Shaping an antibody against a winged helix protein

A methionine sits on a helix of this target, offering a greasy side chain among polar threonine and asparagine neighbours, with a strand and a loop nearby. The target is a winged helix DNA-binding domain-containing protein from Bacillota, and the binder is an antibody Fv. All structures and binding effects described here are computed, and none is measured.

Target sequence: MAERSNKQPEIDKIIHERTRLLILSYLAAGEVSRVSFTELKEKLELTAGNLSVHLRNLEDAGYVKISKRIVGRKPATSVIITTEGMTALNKYLAEMERLINQVKSSGDTEGGV

Starting antibody: VH: QVQLQQSRAELARPGASVKMSCKASGYSEINILIQWVKQRPGQALEWIGYIYLYNGMKKNNQKFKDKATLTADKSSSTAYMQLSSLTSDDSAVYYCARLSKYDAYWGQGTTLTVSS VL: DIVLTQSPAILSVTPGDSVSLSCRASQSVDDHLHWYQQRSHESPRLLITYASKLASGIPSRFSGNGSGTDFTLNINSVETEDFGMYFCQQLLSPYLTFGGGTKLEIK

Co-folded model of the target and the binder:
């Protein structure tokens, strides 16, 4: 007998949050691996406190790495998306696509998910 | 077990283009990430870029932005790399790889020779 | 980019010697560093994952240590099949970078 389960798309709840999705998407779309804290704050229009909380959540999940470096004797805080974070984002996007397709092709179940 | 089978050696003239392939098998995950790497004889490995097989999400090393074009065919589980405007500097072995936390799976390499 | 600098470039030893190869990262990669052996005309062979974990099928004379920016590959009692190239590689960032390599050659 085939496996019986309550099949729901597995949606990463760390990524399935407006601000964290935007952070990961911004990092993944960039041409360089490292983005400054200041750039993220400005581009995403966040307070420093709000950005810090979300970056900590992402770092705890292993999806970003927060780096502090000295650039010409000045401290600089930067963020990179990790390989694990990139793969998790890609999986999240794949699950969203599957959900969208499920709704579009299942005329009888359009309310689901 | 993940396996990566690369296309056979290529001989090309300067200015031409070539397209090589990397067929993945033995995986169950939807989000397989394929890395491409160049190695000239006697030299270090050099990262070209990556591509996800499922949705074609990709990134190139800026050094290869105008040289290498990465594509994927989900239905055949195959990643492709096209090298354009070939010069002798493009003569190398090209590897595809699936690299993870605990494992590394490398294709056997595709040798490209560019000569007049 | 995360630059990996390996030293020495060449290490000449006699079988039975014990050696250490160095890899230094330009920024912390935590423990996300892999070591490879590559023999002539072969694909890279994974030796060490995550700085210190021995890969499957690799002899226990190989070991790795380090974290952050400074990493070491150790080969205890080098054997004749160990001569060749050794590379470090970081996997913290999906924008991969590799060390320039250390050639281990017979003295």
């Amino acid at each position: 007998m085939a496996e019986r389960s309550n099949k729901q798309p597995e949606i990463d709840k760390i990524i399935h949050e407006r601000t964290r999705l935007l952070i990961l998407s911004y990092l993944a779309a960039g041409e360089v691996s490292r983005v400054s804290f200041t750039e993220l704050k400005e581009k995403l229009e966040l307070t420093a406190g709000n950005l810090s909380v979300h970056l900590r959540n992402l770092e705890d999940a292993g999806y970003v790495k927060i780096s502090k470096r000295i650039v010409g004797r000045k401290p600089a805080t930067s963020v990179i998306i990790t390989t694990e974070g990139m793969t998790a984002l890609n999986k999240y996007l794949a699950e969203m696509e599957r959900l969208i397709n499920q709704v579009k092709s299942s005329g009888d179940t359009e309310g689901g998910v | 077990q993940v396996q990566l089978q690369q296309s056979r050696a290529e001989l090309a003239r300067p200015g031409a283009s070539v397209k090589m392939s990397c067929k993945a098998s033995g995986y169950s995950e939807i989000n397989i990430l394929i890395q491409w790497v160049k190695q000239r004889p006697g030299q270090a490995l050099e990262w070209i870029g990556y591509i996800y097989l499922y949705n074609g999400m990709k990134k190139n090393n800026q050094k290869f932005k105008d040289k290498a074009t990465l594509t994927a065919d989900k239905s055949s589980s195959t990643a492709y790399m096209q090298l354009s405007s070939l010069t002798s500097d493009d003569s190398a072995v090209y590897y595809c790889a699936r690299l993870s936390k605990y494992d590394a799976y490398w294709g056997q390499g595709t040798t490209l020779t560019v000569s007049s | 980019d995360i630059v990996l600098t390996q030293s020495p470039a060449i290490l000449s030893v006699t079988p039975g010697d014990s050696v250490s190869l160095s890899c230094r990262a330009s920024q912390s990669v935590d423990d996300h560093l892999h070591w490879y052996q590559q023999r002539s005309h072969e694909s890279p062979r994974l030796l060490i994952t995550y700085a210190s974990k021995l890969a499957s099928g690799i002899p226990s004379r190989f070991s790795g240590n380090g974290s952050g920016t400074d990493f070491t590959l150790n080969i205890n009692s080098v054997e004749t099949e160990d001569f060749g190239m050794y590379f470090c590689q970081q996997l913290l960032s999906p924008y991969l970078t590799f060390g320039g390599g250390t050639k281990l050659e017979i003295k």

Antibody residues carry a VH or VL label and are numbered sequentially along each chain, while unlabelled residues belong to the target. Each design is built on and compared with the best so far, called the current lead.

Design 1. Problem: VH I30 rests against R98, VH M57 grazes M86, N90 and L93, and the VL S93 backbone hydrogen-bonds to T83. What do VH I30Q, VH M57K and VL S93N do together? Solution: Predicted affinity decreases sharply. No reliable binding geometry emerges, and the responsible substitution cannot be singled out.

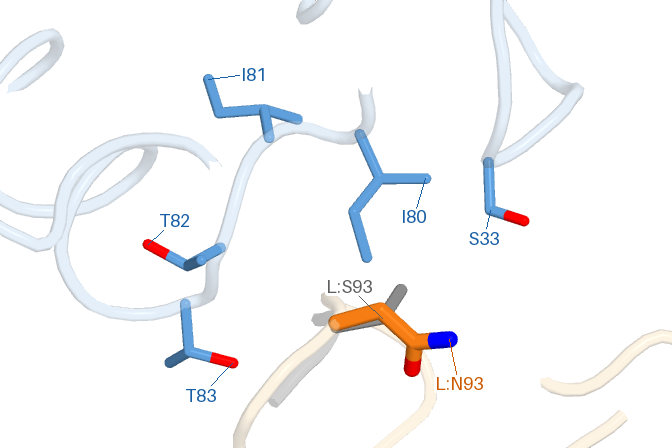
VL S93N near S33 and I80 to T83, with the old side chain gray, the new one orange and target residues blue. In every panel, a dashed line is a polar contact in that particular model; the discussion ignores those that don't recur across predictions.

Design 2. Problem: VL H32 has no stable contact with the target. Does VL H32K matter? Solution: It is predicted to impair binding severely, leaving the complex poorly defined. The starting contacts do not explain this sensitivity.

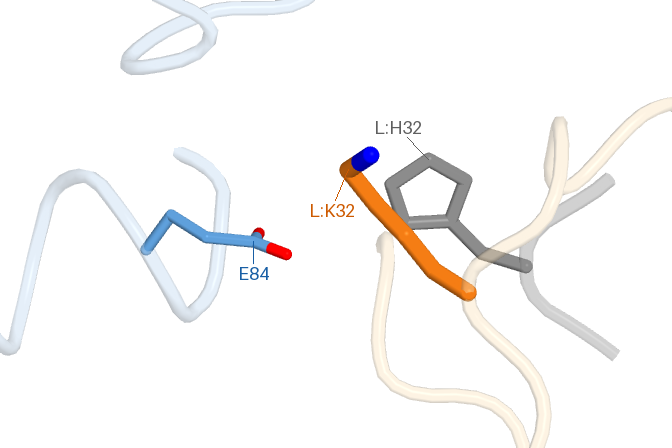
VL H32K beside target E84.

Design 3. Problem: VL P94, in CDR-L3, lies against T82, T83 and M86. How does VL P94S fare? Solution: It is expected to reduce affinity. Serine hydrogen-bonds to the I81 backbone and VH N31 gains a bond to N90, but VH Y52 loses its hold on T87. The new bonds may not repay that loss and the missing proline packing.

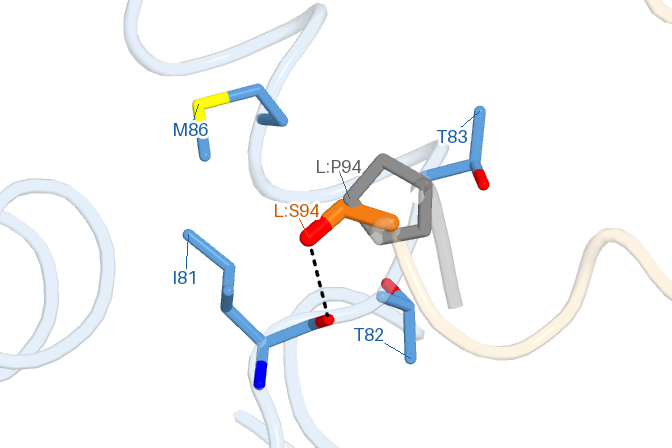
VL P94S with target I81, T82, T83 and M86.

Design 4. Problem: VH Y52 covers M86, T87 and N90, hydrogen-bonding to M86 and T87. VL P94 meets T82, T83 and M86, and VL Y95 leans on V32 and S33. What follows from VH Y52F, VL P94A and VL Y95F? Solution: Predicted affinity is essentially unchanged, so the current lead stays. Both rings keep their packing, VL F95 adds E31, and VL A94 touches I81 and M86 while bonding backbone to backbone with I81. Gains may offset the lost hydroxyl bonds.

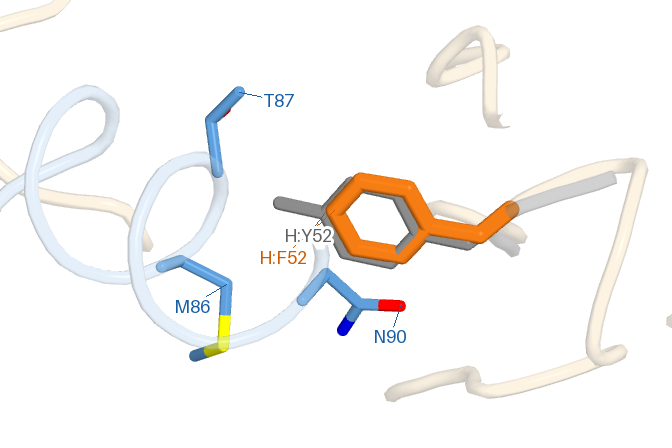
VH Y52F with target M86, T87 and N90.

Design 5. Problem: What if VL P94K puts lysine where proline meets T82, T83 and M86? Solution: A large decrease in affinity is predicted, with no dependable model of the complex. A long, charged side chain probably fits badly in this partly nonpolar spot.

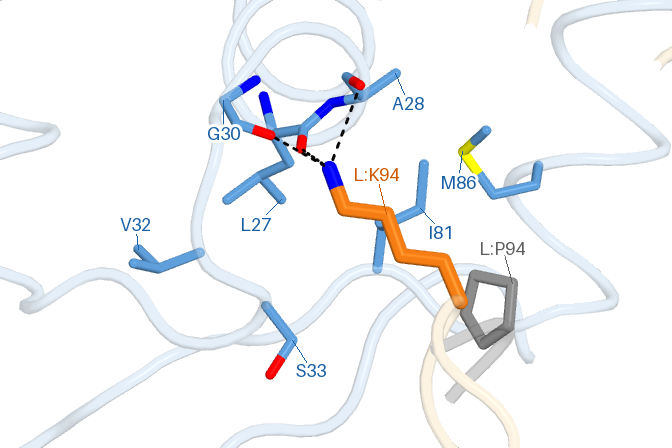
VL P94K amid target residues including V32, S33, I81 and M86.

Design 6. Problem: VL L92 nestles against target K65 and T82, and its backbone bonds to that of T83. What does VL L92T do? Solution: It is expected to reduce affinity greatly, and the antibody's placement becomes uncertain. Shorter, more polar threonine may be unable to replace leucine's packing against the lysine's hydrocarbon stem.

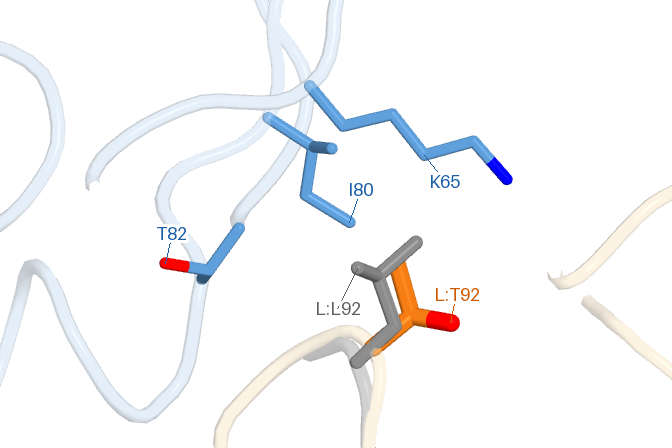
VL L92T with target K65, I80 and T82.

Design 7. Problem: VH L33 only brushes T87. What happens with the larger ring of VH L33Y? Solution: Predicted affinity decreases. Tyrosine merely skims M86 and T87, while VH Y52 stops packing against T87, suggesting that the bulk disturbs a neighbour.

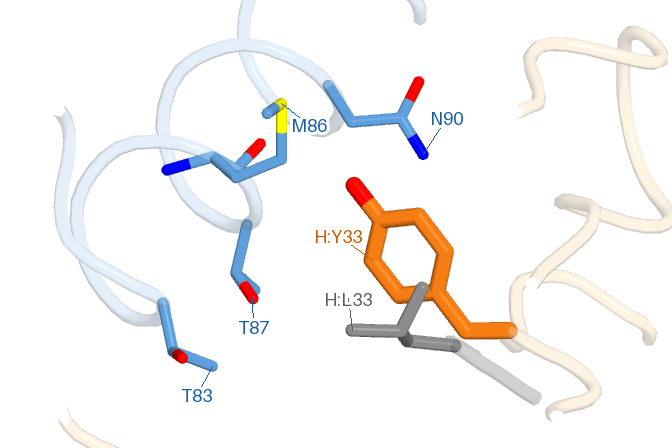
VH L33Y with target T83, M86, T87 and N90.

Design 8. Problem: The ring of VH Y52, in CDR-H2, lies across M86, T87 and N90. How does VH Y52R compare? Solution: Arginine is predicted to impair binding badly, and no trustworthy complex results. This uncharged patch of helix probably suits a flat aromatic ring better than a flexible, charged chain.

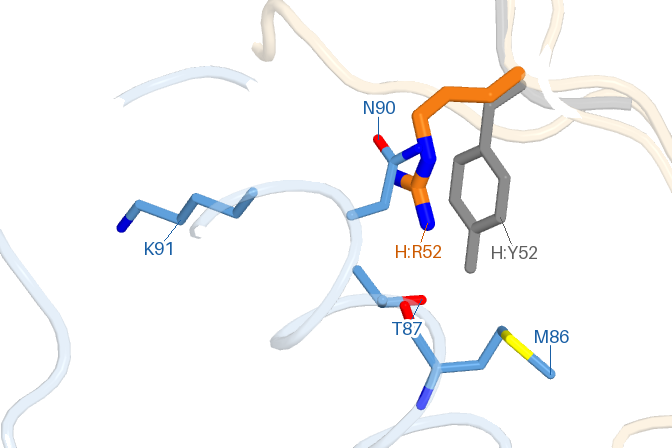
VH Y52R laid onto the earlier design's pose, with target M86, T87, N90 and K91.

Design 9. Problem: VL Y95 leans on target loop residues V32 and S33. What comes of VL Y95T? Solution: Predicted affinity decreases steeply. The binding geometry is unresolved, but threonine is plausibly too short to reach the loop as a ring does.

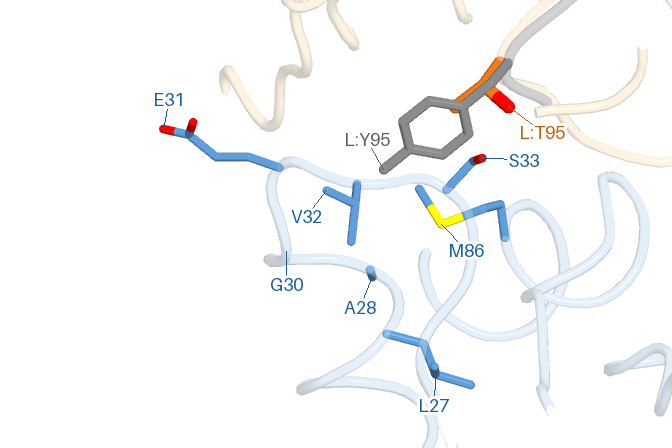
VL Y95T with target residues including G30, E31, V32 and S33.

Design 10. Problem: VL L91 hydrogen-bonds to T83 through its backbone. Does the isomeric swap VL L91I make a difference? Solution: It is predicted to improve binding, and this design becomes the current lead. The T83 bond persists, and VH N31 gains a hydrogen bond to N90. That bond also appears in designs 3 and 4, so it is an incomplete explanation. Isoleucine's branching near the backbone may steady CDR-L3.

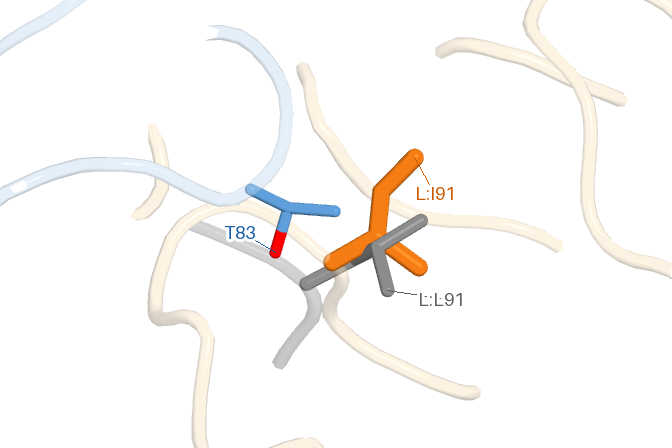
VL L91I beside target T83.

Design 11. Problem: VH Y52 covers M86, T87 and N90, VH N55 bonds to N90, and VL L92 engages target K65, T82 and T83. What is the effect of VH Y52E, VH N55P and VL L92T? Solution: Together they are expected to reduce affinity drastically, with no clear bound arrangement. VL L92T could suffice, given design 6, though losing the ring and the amide may add to the cost.

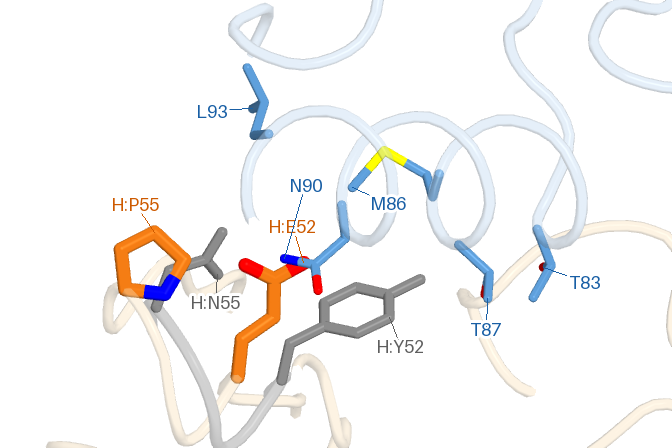
VH Y52E and VH N55P laid onto the earlier design's pose, with target T83, M86, T87, N90 and L93.

Design 12. Problem: VH M57 now presses against M86 and N90. How does VH M57L perform? Solution: Predicted affinity decreases, although leucine keeps the same partners and VL P94 regains contact with M86. The contacts leave this unexplained, but flexible methionine may follow the helix surface more closely.

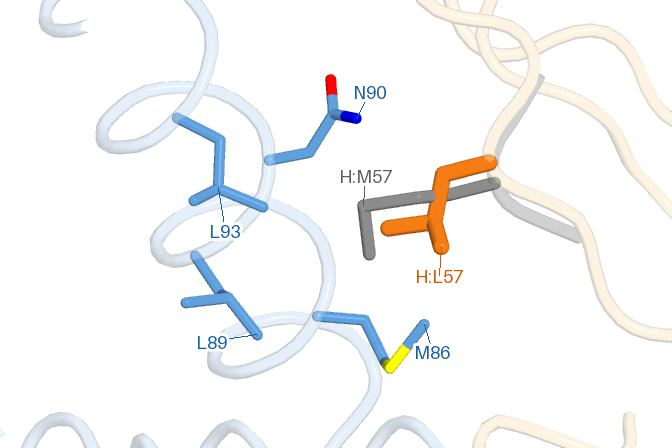
VH M57L with target M86, L89, N90 and L93.

Design 13. Problem: VL Y50 has no lasting target contact, the VL I91 and VL L92 backbones bond to T83, and VL L92 also touches target K65 and T82. What about VL Y50F, VL I91R and VL L92N? Solution: The set is predicted to impair binding severely, leaving no credible geometry. Making adjacent hydrophobic residues polar may unsettle CDR-L3, though no substitution is isolated.

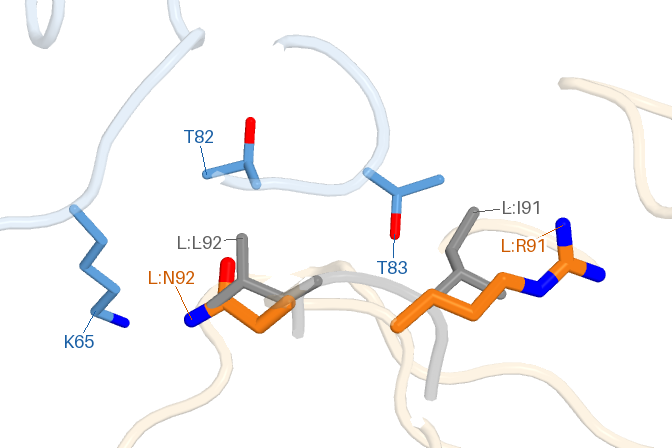
VL L92N and VL I91R with target K65, T82 and T83.

Design 14. Problem: VH I30 rests against R98. What does VH I30L change? Solution: Expected affinity holds about level, and the current lead is retained. Leucine leaves R98 and just grazes E95, suggesting that the R98 contact contributes little.

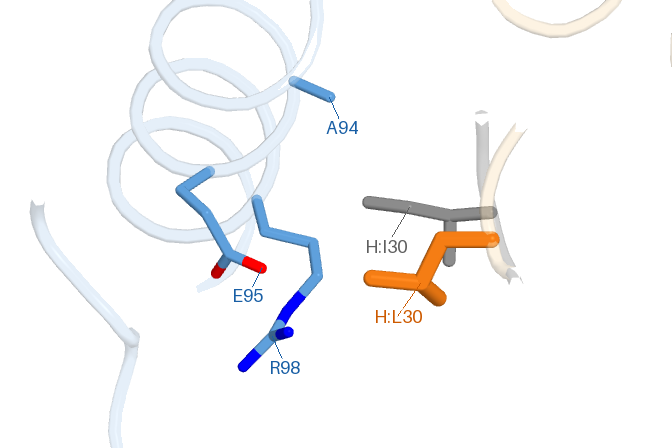
VH I30L with target A94, E95 and R98.

Design 15. Problem: VH N31 bonds to N90, VH Y52 covers M86, T87 and N90 while bonding to T87, and VL P94 now touches I81 and T82. How do VH N31D, VH Y52F and VL P94A combine? Solution: Predicted affinity increases, and all three join the current lead. VH D31 scarcely reaches N90, VH F52 keeps the ring's packing, and VL A94 sits against I81 with a backbone hydrogen bond, plausibly using the NH that proline lacks. Elsewhere, the VH I30 backbone bonds to N90, and VH Y50 bonds to T83 as VL I91 lets go. The interface appears to settle differently, but credit cannot be assigned: the similar design 4 differs at VH 31, VL 91 and VL 95.

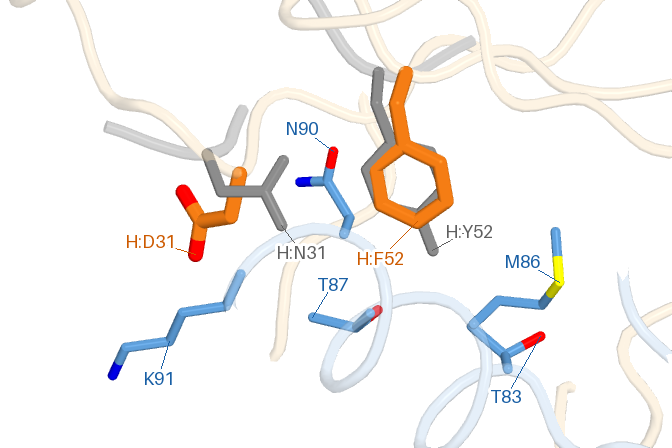
VH Y52F and VH N31D with target T83, M86, T87, N90 and K91.

Design 16. Problem: VH N55 bonds to N90, VH Y102 has no consistent target partner, and VL Y95 lies along E31 to S33, bonding to the G30 and V32 backbones. Where do VH N55T, VH Y102N and VL Y95R lead? Solution: They are expected to reduce affinity. VH T55 still bonds to N90, VH N102 remains unengaged, and VH K74 gains a salt bridge to E97, but VL R95 retains only S33. The looser grip on the loop is a likely, unproven cause.

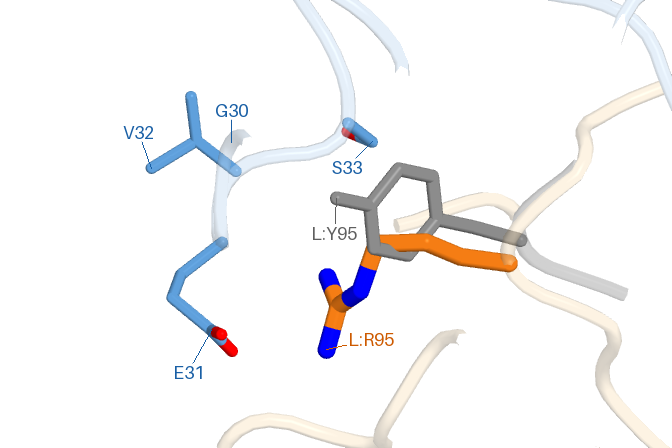
VL Y95R with target G30, E31, V32 and S33.

Design 17. Problem: VL L96 makes only glancing contact with T83. What does VL L96I bring? Solution: It is predicted to impair binding. Isoleucine is equally peripheral, yet the bonds from VH Y50 to T83 and VH I30 to N90 vanish, while VL I91 regains T83. The effect is probably indirect, through a shift in how the antibody sits.

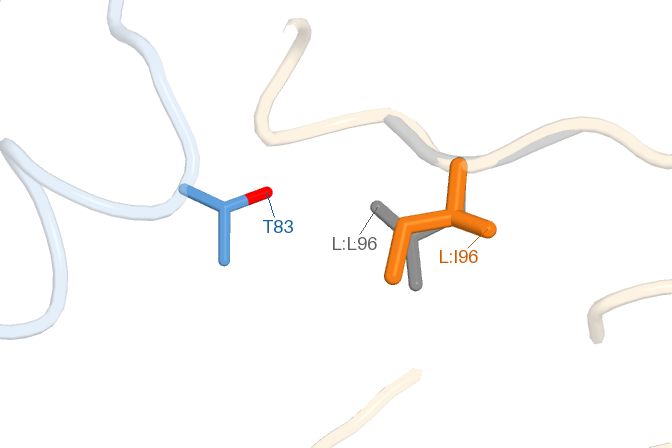
VL L96I beside target T83.

The best overall is design 15, which carries VH N31D, VH Y52F, VL L91I and VL P94A and is predicted to bind far better than the starting antibody.

Final antibody: VH: QVQLQQSRAELARPGASVKMSCKASGYSEIDILIQWVKQRPGQALEWIGYIFLYNGMKKNNQKFKDKATLTADKSSSTAYMQLSSLTSDDSAVYYCARLSKYDAYWGQGTTLTVSS VL: DIVLTQSPAILSVTPGDSVSLSCRASQSVDDHLHWYQQRSHESPRLLITYASKLASGIPSRFSGNGSGTDFTLNINSVETEDFGMYFCQQILSAYLTFGGGTKLEIK

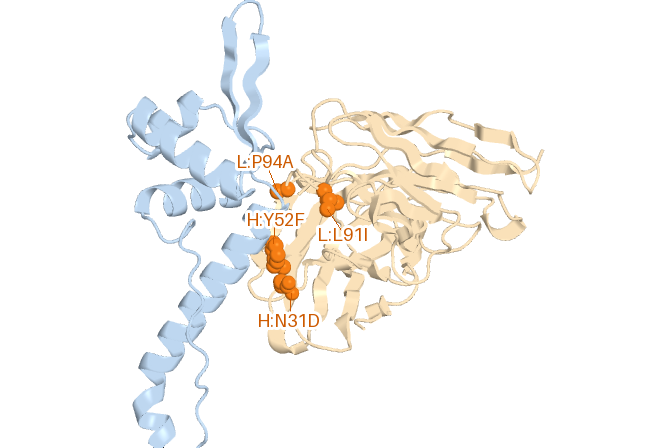
The whole final complex, with the target pale blue, the antibody pale orange and side chains that differ from the start as orange spheres.

The predictions favor a binder whose CDR-L3 backbone hydrogen-bonds to I81 and T83. They support isoleucine at VL 91, leucine at VL 92 against target K65 and T82, a small nonpolar residue at VL 94, and an aromatic ring at VL 95 along the target loop. On the helix bearing M86, T87 and N90, they favor an aromatic ring at VH 52 and methionine at VH 57, with a hydrogen-bonding side chain retained at VH 55. Aspartate at VH 31, phenylalanine at VH 52 and alanine at VL 94 show a predicted benefit only as a group.

The predictions argue against charged replacements at VH 52 and VL 94, lysine at VL 32, small polar residues at VL 92, VL 94 and VL 95, and extra bulk at VH 33. Even exchanging leucine and isoleucine needs checking, since predicted affinity increases at VL 91, holds steady at VH 30 and decreases at VL 96.